# Mutating a nanobody against a Desulfosarcina WGR domain

The starting design is a nanobody whose CDR3 runs along a strand of its target, a WGR domain-containing protein from Desulfosarcina.

Target sequence: MTEIAAVKIKKPRQLSLFPEIICSAYLVATESPRSAFYRIWIEANAGLFMVCKESGGNDKVIDQRAWSFDSLEDARKLFDRKVKSKSNPDRKSPRKYTIVYNI

Starting nanobody: QVQLQESGGGLVAAGGSLRLSCAASGNFSILILMGWYRQAPGKERELVASILVNGLASYADSVKGRFTISRDNAKNTVYLAMASLKPEDTAVYYCAANDPDDREVNLSGEGTFDYWGQGTQVTVSS

The predicted pose of the binder on its target:
């Protein structure tokens, strides 16, 4: 059961075009030859919660994805799962990510 | 479901500017990702730019700094402002949008776009 309607109320006198960042995580792979990074965050905008992800190496973004949700709860579940999966020391990928921040 | 209609193409001298528009209509509440592709004669269709509903955009390296993608969500319209045009930009430009029921999008366009416009010709003379 999700309680999403009250969290998504937009103030009628403010139509903001700037996304509101709800949470954000940044991860790096210390052993990767291209200094791999992984950035993921949740934004609220226009009645949606967007999980956004950028990743790449050598300070270049190589992959950008987004997932849209009607509730913060569902967006948060995906965000947490992605961070946990990427920072898992037993993951199958040769890229071993460490969390720089998760706020 | 989604119908896309491009406009704004034409003939322009090198160094000139054009602004493409693409209006979306149909049975949907919002399109999460919209984008522009182009196809030159004898070449494969390539992504030019894409833009999320929140304004996050991605560009092909060949157009960075010269092209700007933008959108007006109230009108379900995406734009491509093209400046410093080169003869190499000559192509048919296609508008694209994701399936409104699909929650995941890739800004590179891979596996994302399901609806396409008819295309608008841009010709840059040298």
């Amino acid at each position: 059961m999700t309680e999403i309607a009250a969290v998504k109320i937009k103030k009628p006198r403010q139509l903001s075009l700037f996304p509101e960042i709800i949470c954000s995580a940044y991860l790096v792979a210390t052993e990767s030859p291209r200094s791999a990074f992984y950035r993921i965050w949740i934004e609220a905008n226009a009645g949606l919660f967007m999980v956004c992800k950028e990743s790449g190496g050598n300070d270049k973004v190589i992959d950008q994805r987004a997932w849209s949700f009607d509730s913060l709860e569902d967006a948060r579940k995906l965000f947490d799962r992605k961070v946990k999966s990427k920072s898992n020391p037993d993951r199958k990928s040769p890229r071993k990510y460490t969390i720089v921040y998760n706020i | 479901q989604v119908q896309l209609q491009e406009s704004g193409g034409g003939l322009v001298a090198a160094g000139g500017s054009l602004r493409l528009s693409c209006a979306a209509s149909g049975n949907f509440s919002i399109l999460i990702l919209m984008g522009w592709y182009r196809q030159a004669p004898g070449k494969e269709r390539e992504l030019v730019a894409s833009i999320l509903v929140n304004g996050l955009a991605s560009y092909a390296d060949s157009v960075k700094g010269r092209f700007t993608i933008s959108r007006d969500n109230a009108k379900n319209t995406v734009y491509l402002a093209m400046a410093s045009l080169k003869p190499e930009d000559t192509a048919v430009y296609y508008c694209a949008a994701n399936d409104p029921d699909d929650r995941e999008v890739n800004l590179s366009g891979e596996g994302t776009f399901d609806y396409w416009g008819q295309g608008t010709q841009v010709t840059v003379s040298s």

Numbering is sequential along each chain, not by an antibody scheme. Binder R103, V105 and L107 pair backbone to backbone with target S68, A66 and Q64, while CDR2 covers target M50 and E43. All structures and changes in binding described here are predictions, not measurements. Each candidate is built on and compared with the reference, the best design so far.

## 1. N54E + L107I

Binder N54 hydrogen-bonds to target E43, and L107 pairs with target Q64. The candidate comes out behind in the prediction. No reliable pose emerges, so repulsion between the new glutamate and E43 is only a guess.

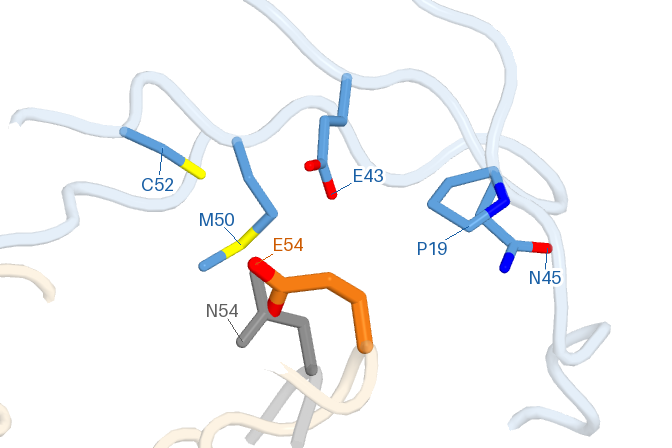
N54E near target E43, N45 and M50, with the old side chain gray, the new one orange and target residues blue. In every panel, a dashed line is a polar contact in that particular model; the text goes by what most predictions agree on, which may be fewer bonds.

## 2. N54D + L56R

Binder N54 again gives up its amide beside target E43, while L56 only grazes target E54 and Q64. Predicted binding is about unchanged. In a shifted pose, D54 sits near the like-charged E43, while R56 salt-bridges to E43 and rests on target W41 and C52. The two effects may cancel.

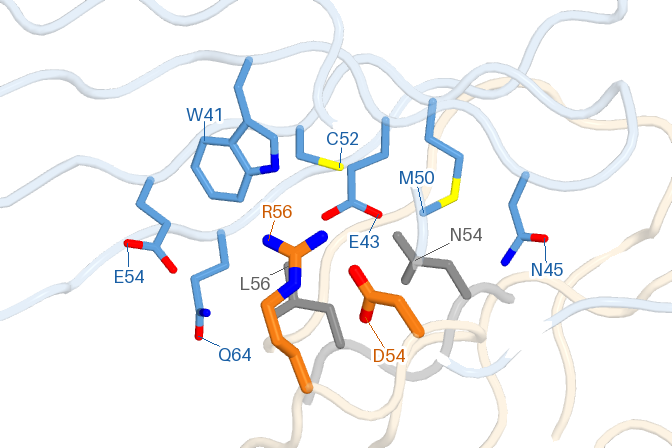
N54D and L56R among target W41, E43, M50 and C52.

## 3. R103K + L107P

Both binder residues pair with the target strand, and R103 also salt-bridges to target D70. The model finds this candidate far less likely to bind and cannot place it reliably. Proline is a plausible culprit, since it lacks the backbone NH used in strand pairing.

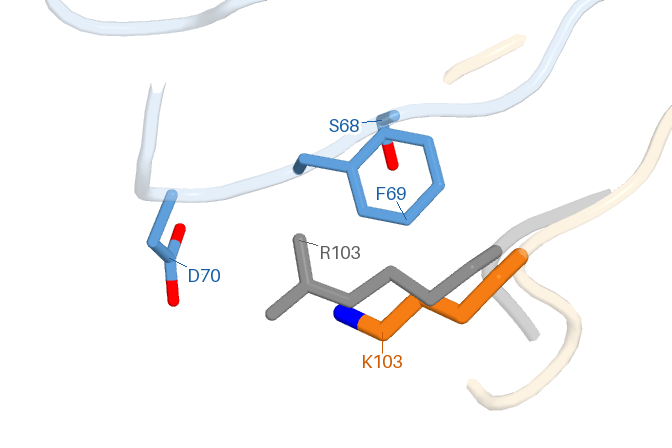
R103K beside target S68, F69 and D70.

## 4. I32V

Binder I32, in CDR1, leans on target S68. Shortening it makes no real difference in silico. Valine just brushes target L48, M50 and S68, while binder R103 trades its salt bridge for contacts with target S68 and F69. The missing methyl group apparently contributes little.

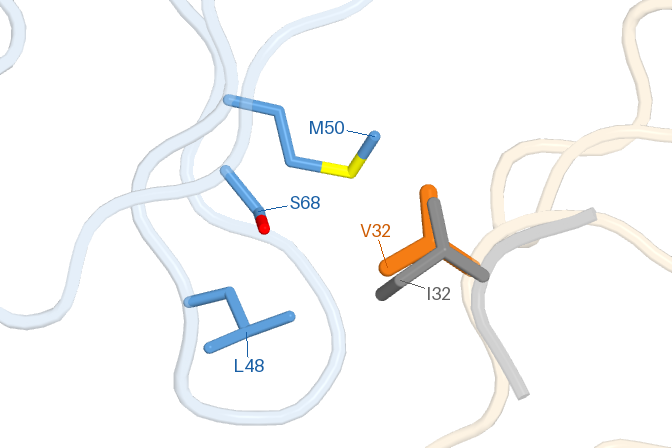
I32V facing target L48, M50 and S68.

## 5. V53I + N106I

Binder V53 rests on target M50, and N106 on target R65. The pair outperforms the reference in silico and is carried forward. Both isoleucines keep those partners, and binder I30, L56 and S108 gain contacts with target L48, W41 and I62, respectively. Added nonpolar surface probably helps, though neither mutation can be credited alone.

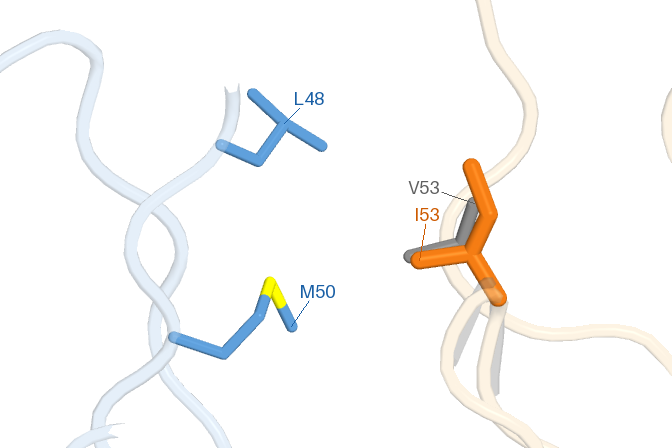
V53I next to target L48 and M50.

## 6. S108T

Binder S108 hydrogen-bonds to the backbone of target I62 and Q64. Threonine is predicted to stabilize the complex and joins the reference. It keeps the bond to Q64 and lies against I62, D63 and Q64, suggesting that its methyl group adds packing while the hydroxyl stays useful.

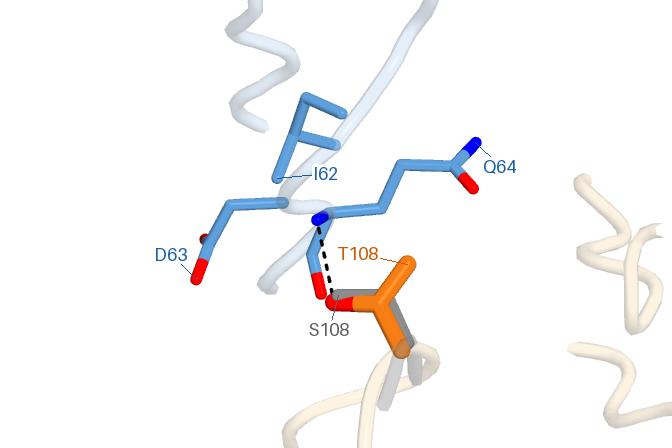
S108T along target I62, D63 and Q64.

## 7. I32R + V105I

Binder I32 lightly contacts target L48, M50 and S68, and V105 pairs with target A66. This candidate falls far behind in the prediction. There is no trustworthy pose to inspect, but a charge in that greasy patch or crowding at A66 could be responsible.

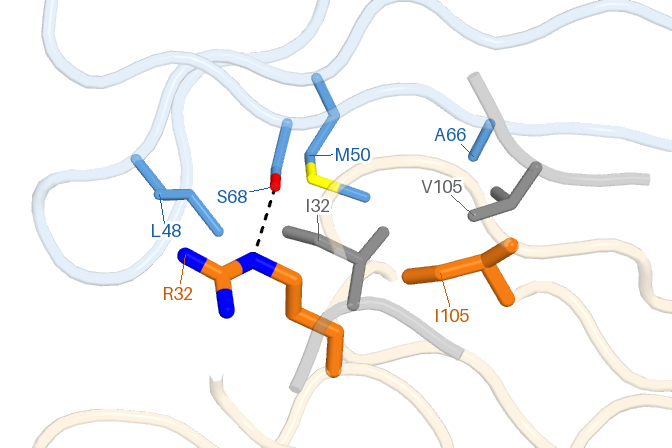
I32R and V105I with target L48, M50, A66 and S68.

## 8. R103S

Binder R103 pairs with target S68 and reaches target D70. By the model, serine is about equally likely to bind. The backbone pairing survives without the salt bridge, and binder N27 gains bonds to the backbone of target K8 and K10. The main chain seems to matter more here than the charge.

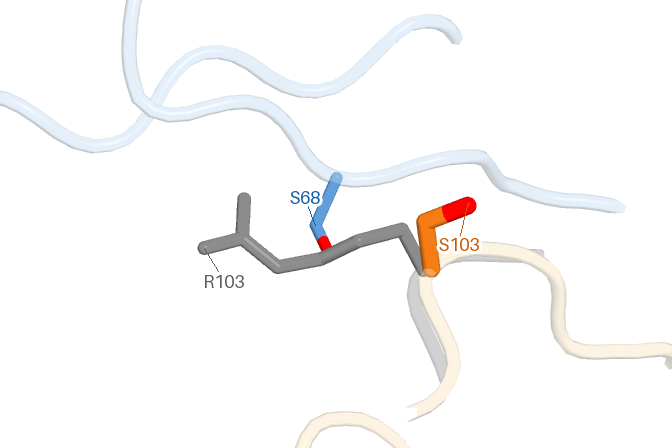
R103S at target S68, with the old binder overlaid on the new pose.

## 9. L107P + T108F

Binder L107 pairs with target Q64, and T108 hydrogen-bonds to the same residue. The mutations are predicted to destabilize the complex severely. The pose moves, P107 loses the pairing, and F108 hardly reaches Q64. New CDR1 bonds to target K8, K10 and R13 apparently cannot compensate for loosening this end of the strand.

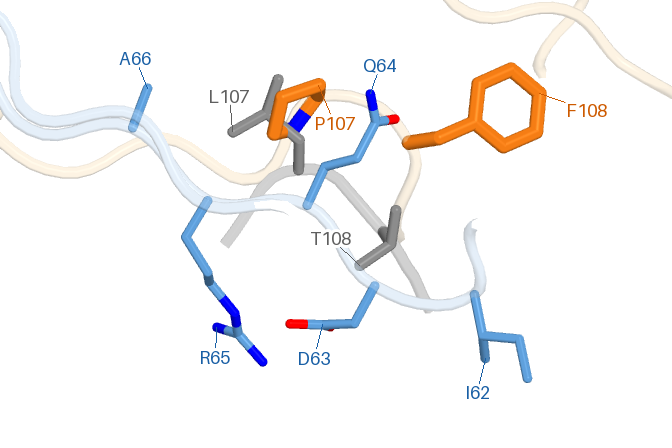
L107P and T108F along target I62 through A66.

## 10. A57D + S58M

Binder A57 skims target Q64, and S58 hydrogen-bonds to it. The candidate underperforms in silico. Both new residues merely graze Q64, so losing the serine's bond is a likely cost, although the aspartate may contribute.

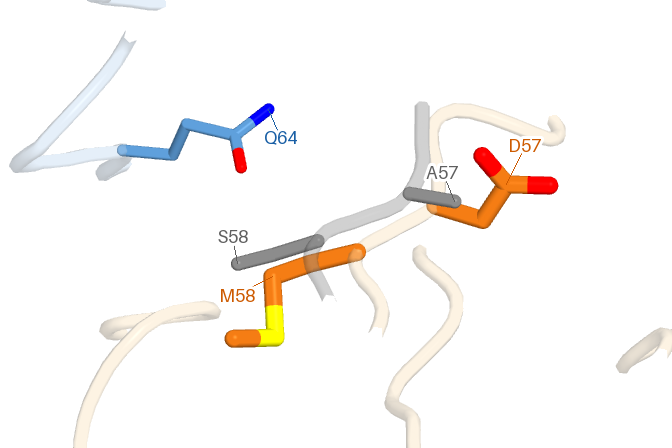
A57D and S58M near target Q64.

## 11. S58H + I106T

Binder S58 bonds to target Q64, while I106 lies on target R65. Binding becomes much less likely, by the model. H58 fails to make the hydrogen bond, T106 offers R65 less nonpolar surface, and binder T108 slips off target I62. These losses may add up.

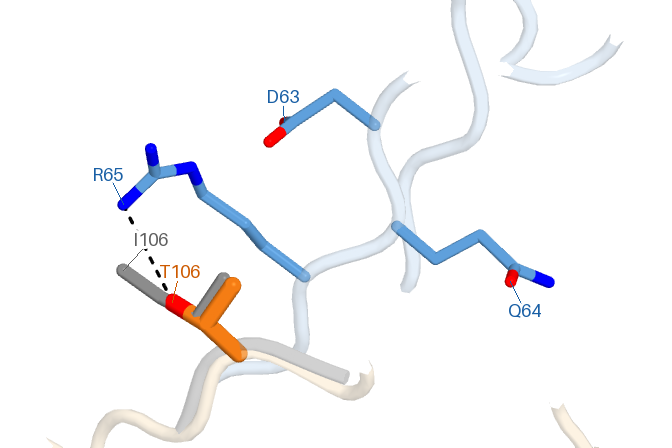
I106T beside target D63, Q64 and R65.

## 12. I106E

Only binder I106, resting on target R65, changes here. Glutamate comes out behind in the prediction. It forms a salt bridge with R65 but also approaches target D63. Repulsion there, plus the loss of a hydrophobic side chain, probably outweighs the new ion pair.

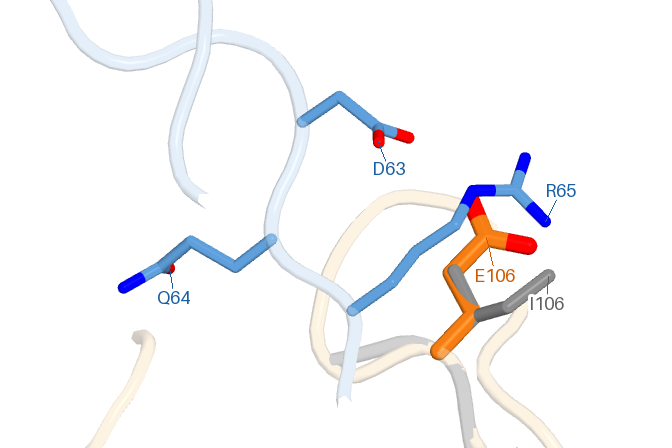
I106E with target D63, Q64 and R65.

## 13. S29D + D102T

Neither binder S29 nor D102 has a lasting target contact. The pair comes out ahead in the prediction and becomes the reference. D29 engages target R13 through both backbone pairing and a salt bridge, binder I30 settles against R13, and binder N27 bonds to the backbone of target K8 and K10. An acid suits this basic loop, though T102, still out of contact, could help indirectly.

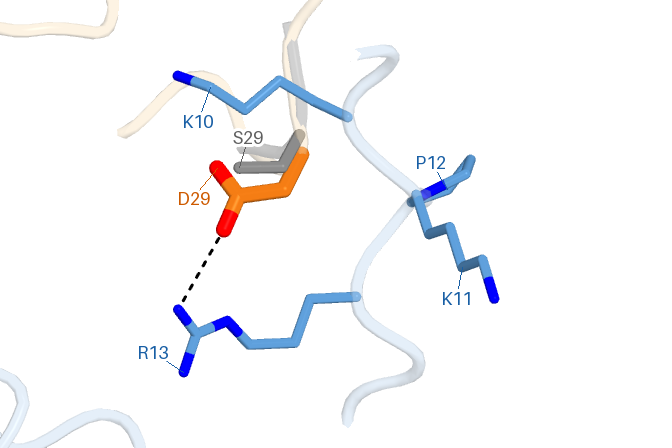
S29D by target K10 through R13, with the old binder overlaid on the new pose.

## 14. L52Y + S58R

Binder L52 sits against target A66, and S58 bonds to target Q64. This candidate underperforms badly in silico. Y52 stays on A66, but R58 finds no stable partner, and binder I30 and I32 leave target L48. The larger side chains may disturb the fit, besides costing the Q64 bond.

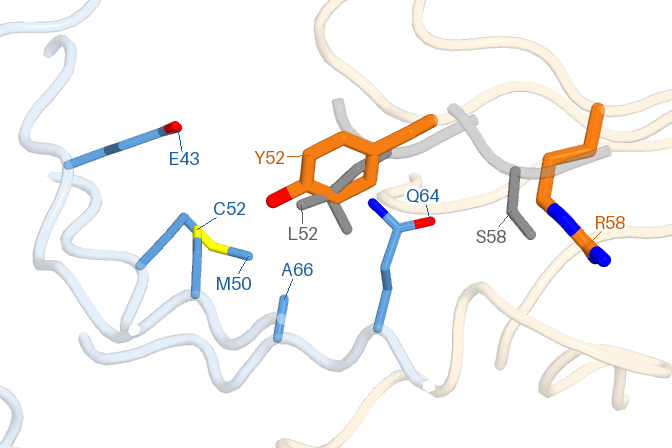
L52Y and S58R around target M50, Q64 and A66.

## 15. D29R + E110G

Binder D29 holds target R13, while E110 has no persistent contact. The model rates the candidate less likely to bind. Neither new residue engages the target, and binder N27 and I30 lose their hold on the basic loop. Charge repulsion at position 29 fits this, but the glycine's effect is not isolated.

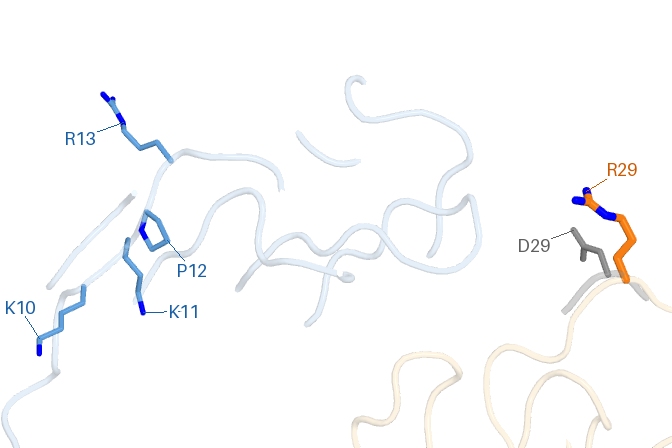
D29R with target K10, K11, P12 and R13.

## 16. F28V

Binder F28 makes only glancing contact with target K10. Valine is predicted to destabilize the complex. It brushes target P12, while binder N27 loses its hydrogen bonds and D29 its salt bridge. The aromatic ring may therefore hold CDR1 in shape for its neighbours.

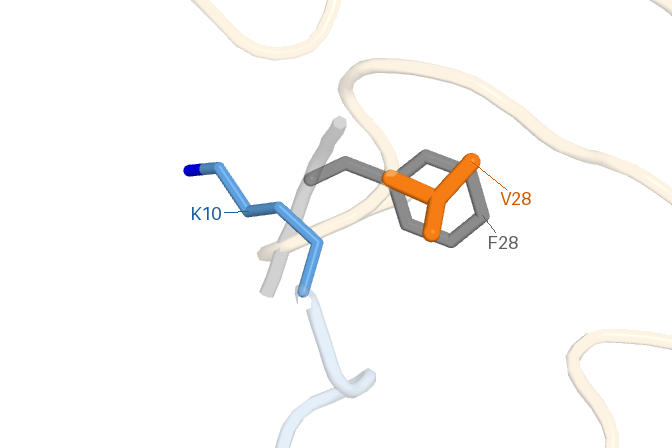
F28V near target K10.

## 17. F28M + V105I

Binder F28 skirts target K10, and V105 pairs with target A66. The prediction puts this candidate far behind. I105 keeps its pairing, but with M28 brushing target P12, the backbone bonds from binder N27 and D29 disappear. That echoes F28V. Both V105I candidates fare very poorly, although the mutation is never tried alone.

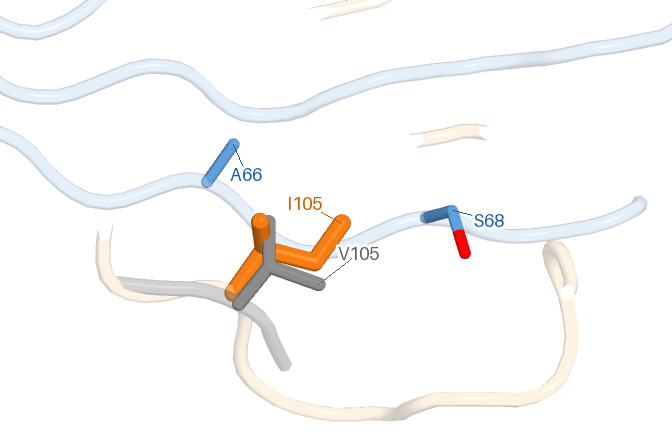
V105I beside target A66 and S68.

## The best design

Candidate 13 is the overall best, carrying S29D + V53I + D102T + N106I + S108T. It comes out far ahead of the start in the prediction, with a confidently modelled interface.

Final nanobody: QVQLQESGGGLVAAGGSLRLSCAASGNFDILILMGWYRQAPGKERELVASILINGLASYADSVKGRFTISRDNAKNTVYLAMASLKPEDTAVYYCAANDPDTREVILTGEGTFDYWGQGTQVTVSS

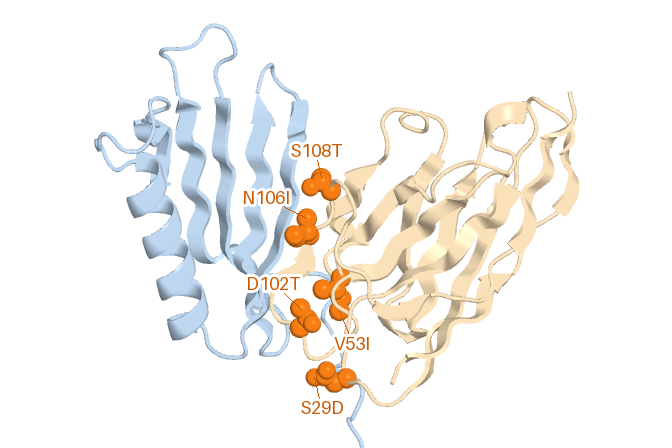
The final complex, with the target pale blue, the binder pale orange and side chains that differ from the start as orange spheres.

## What this target wants

The predictions favor intact backbone pairing from binder positions 103, 105 and 107 to target S68, A66 and Q64. Position 103 tolerates serine, while valine at 105 and leucine at 107 are the safer choices. Alongside them, the model prefers hydrophobic isoleucine at 106 over target R65 and threonine at 108.

Binder positions 30, 32 and 53 supply aliphatic cover for target L48 and M50, with L52 on target A66. The favored designs keep small polar partners for target E43 and Q64, namely binder N54 and S58. At the target's basic loop, they use binder N27 and an acidic residue at 29, apparently supported by F28.

The predictions argue against glutamate at binder position 106 and valine at 28. From combined mutations, they also caution against proline at 107, arginine at 29 or 32, and bulkier residues at 52, 58, 105 or 108.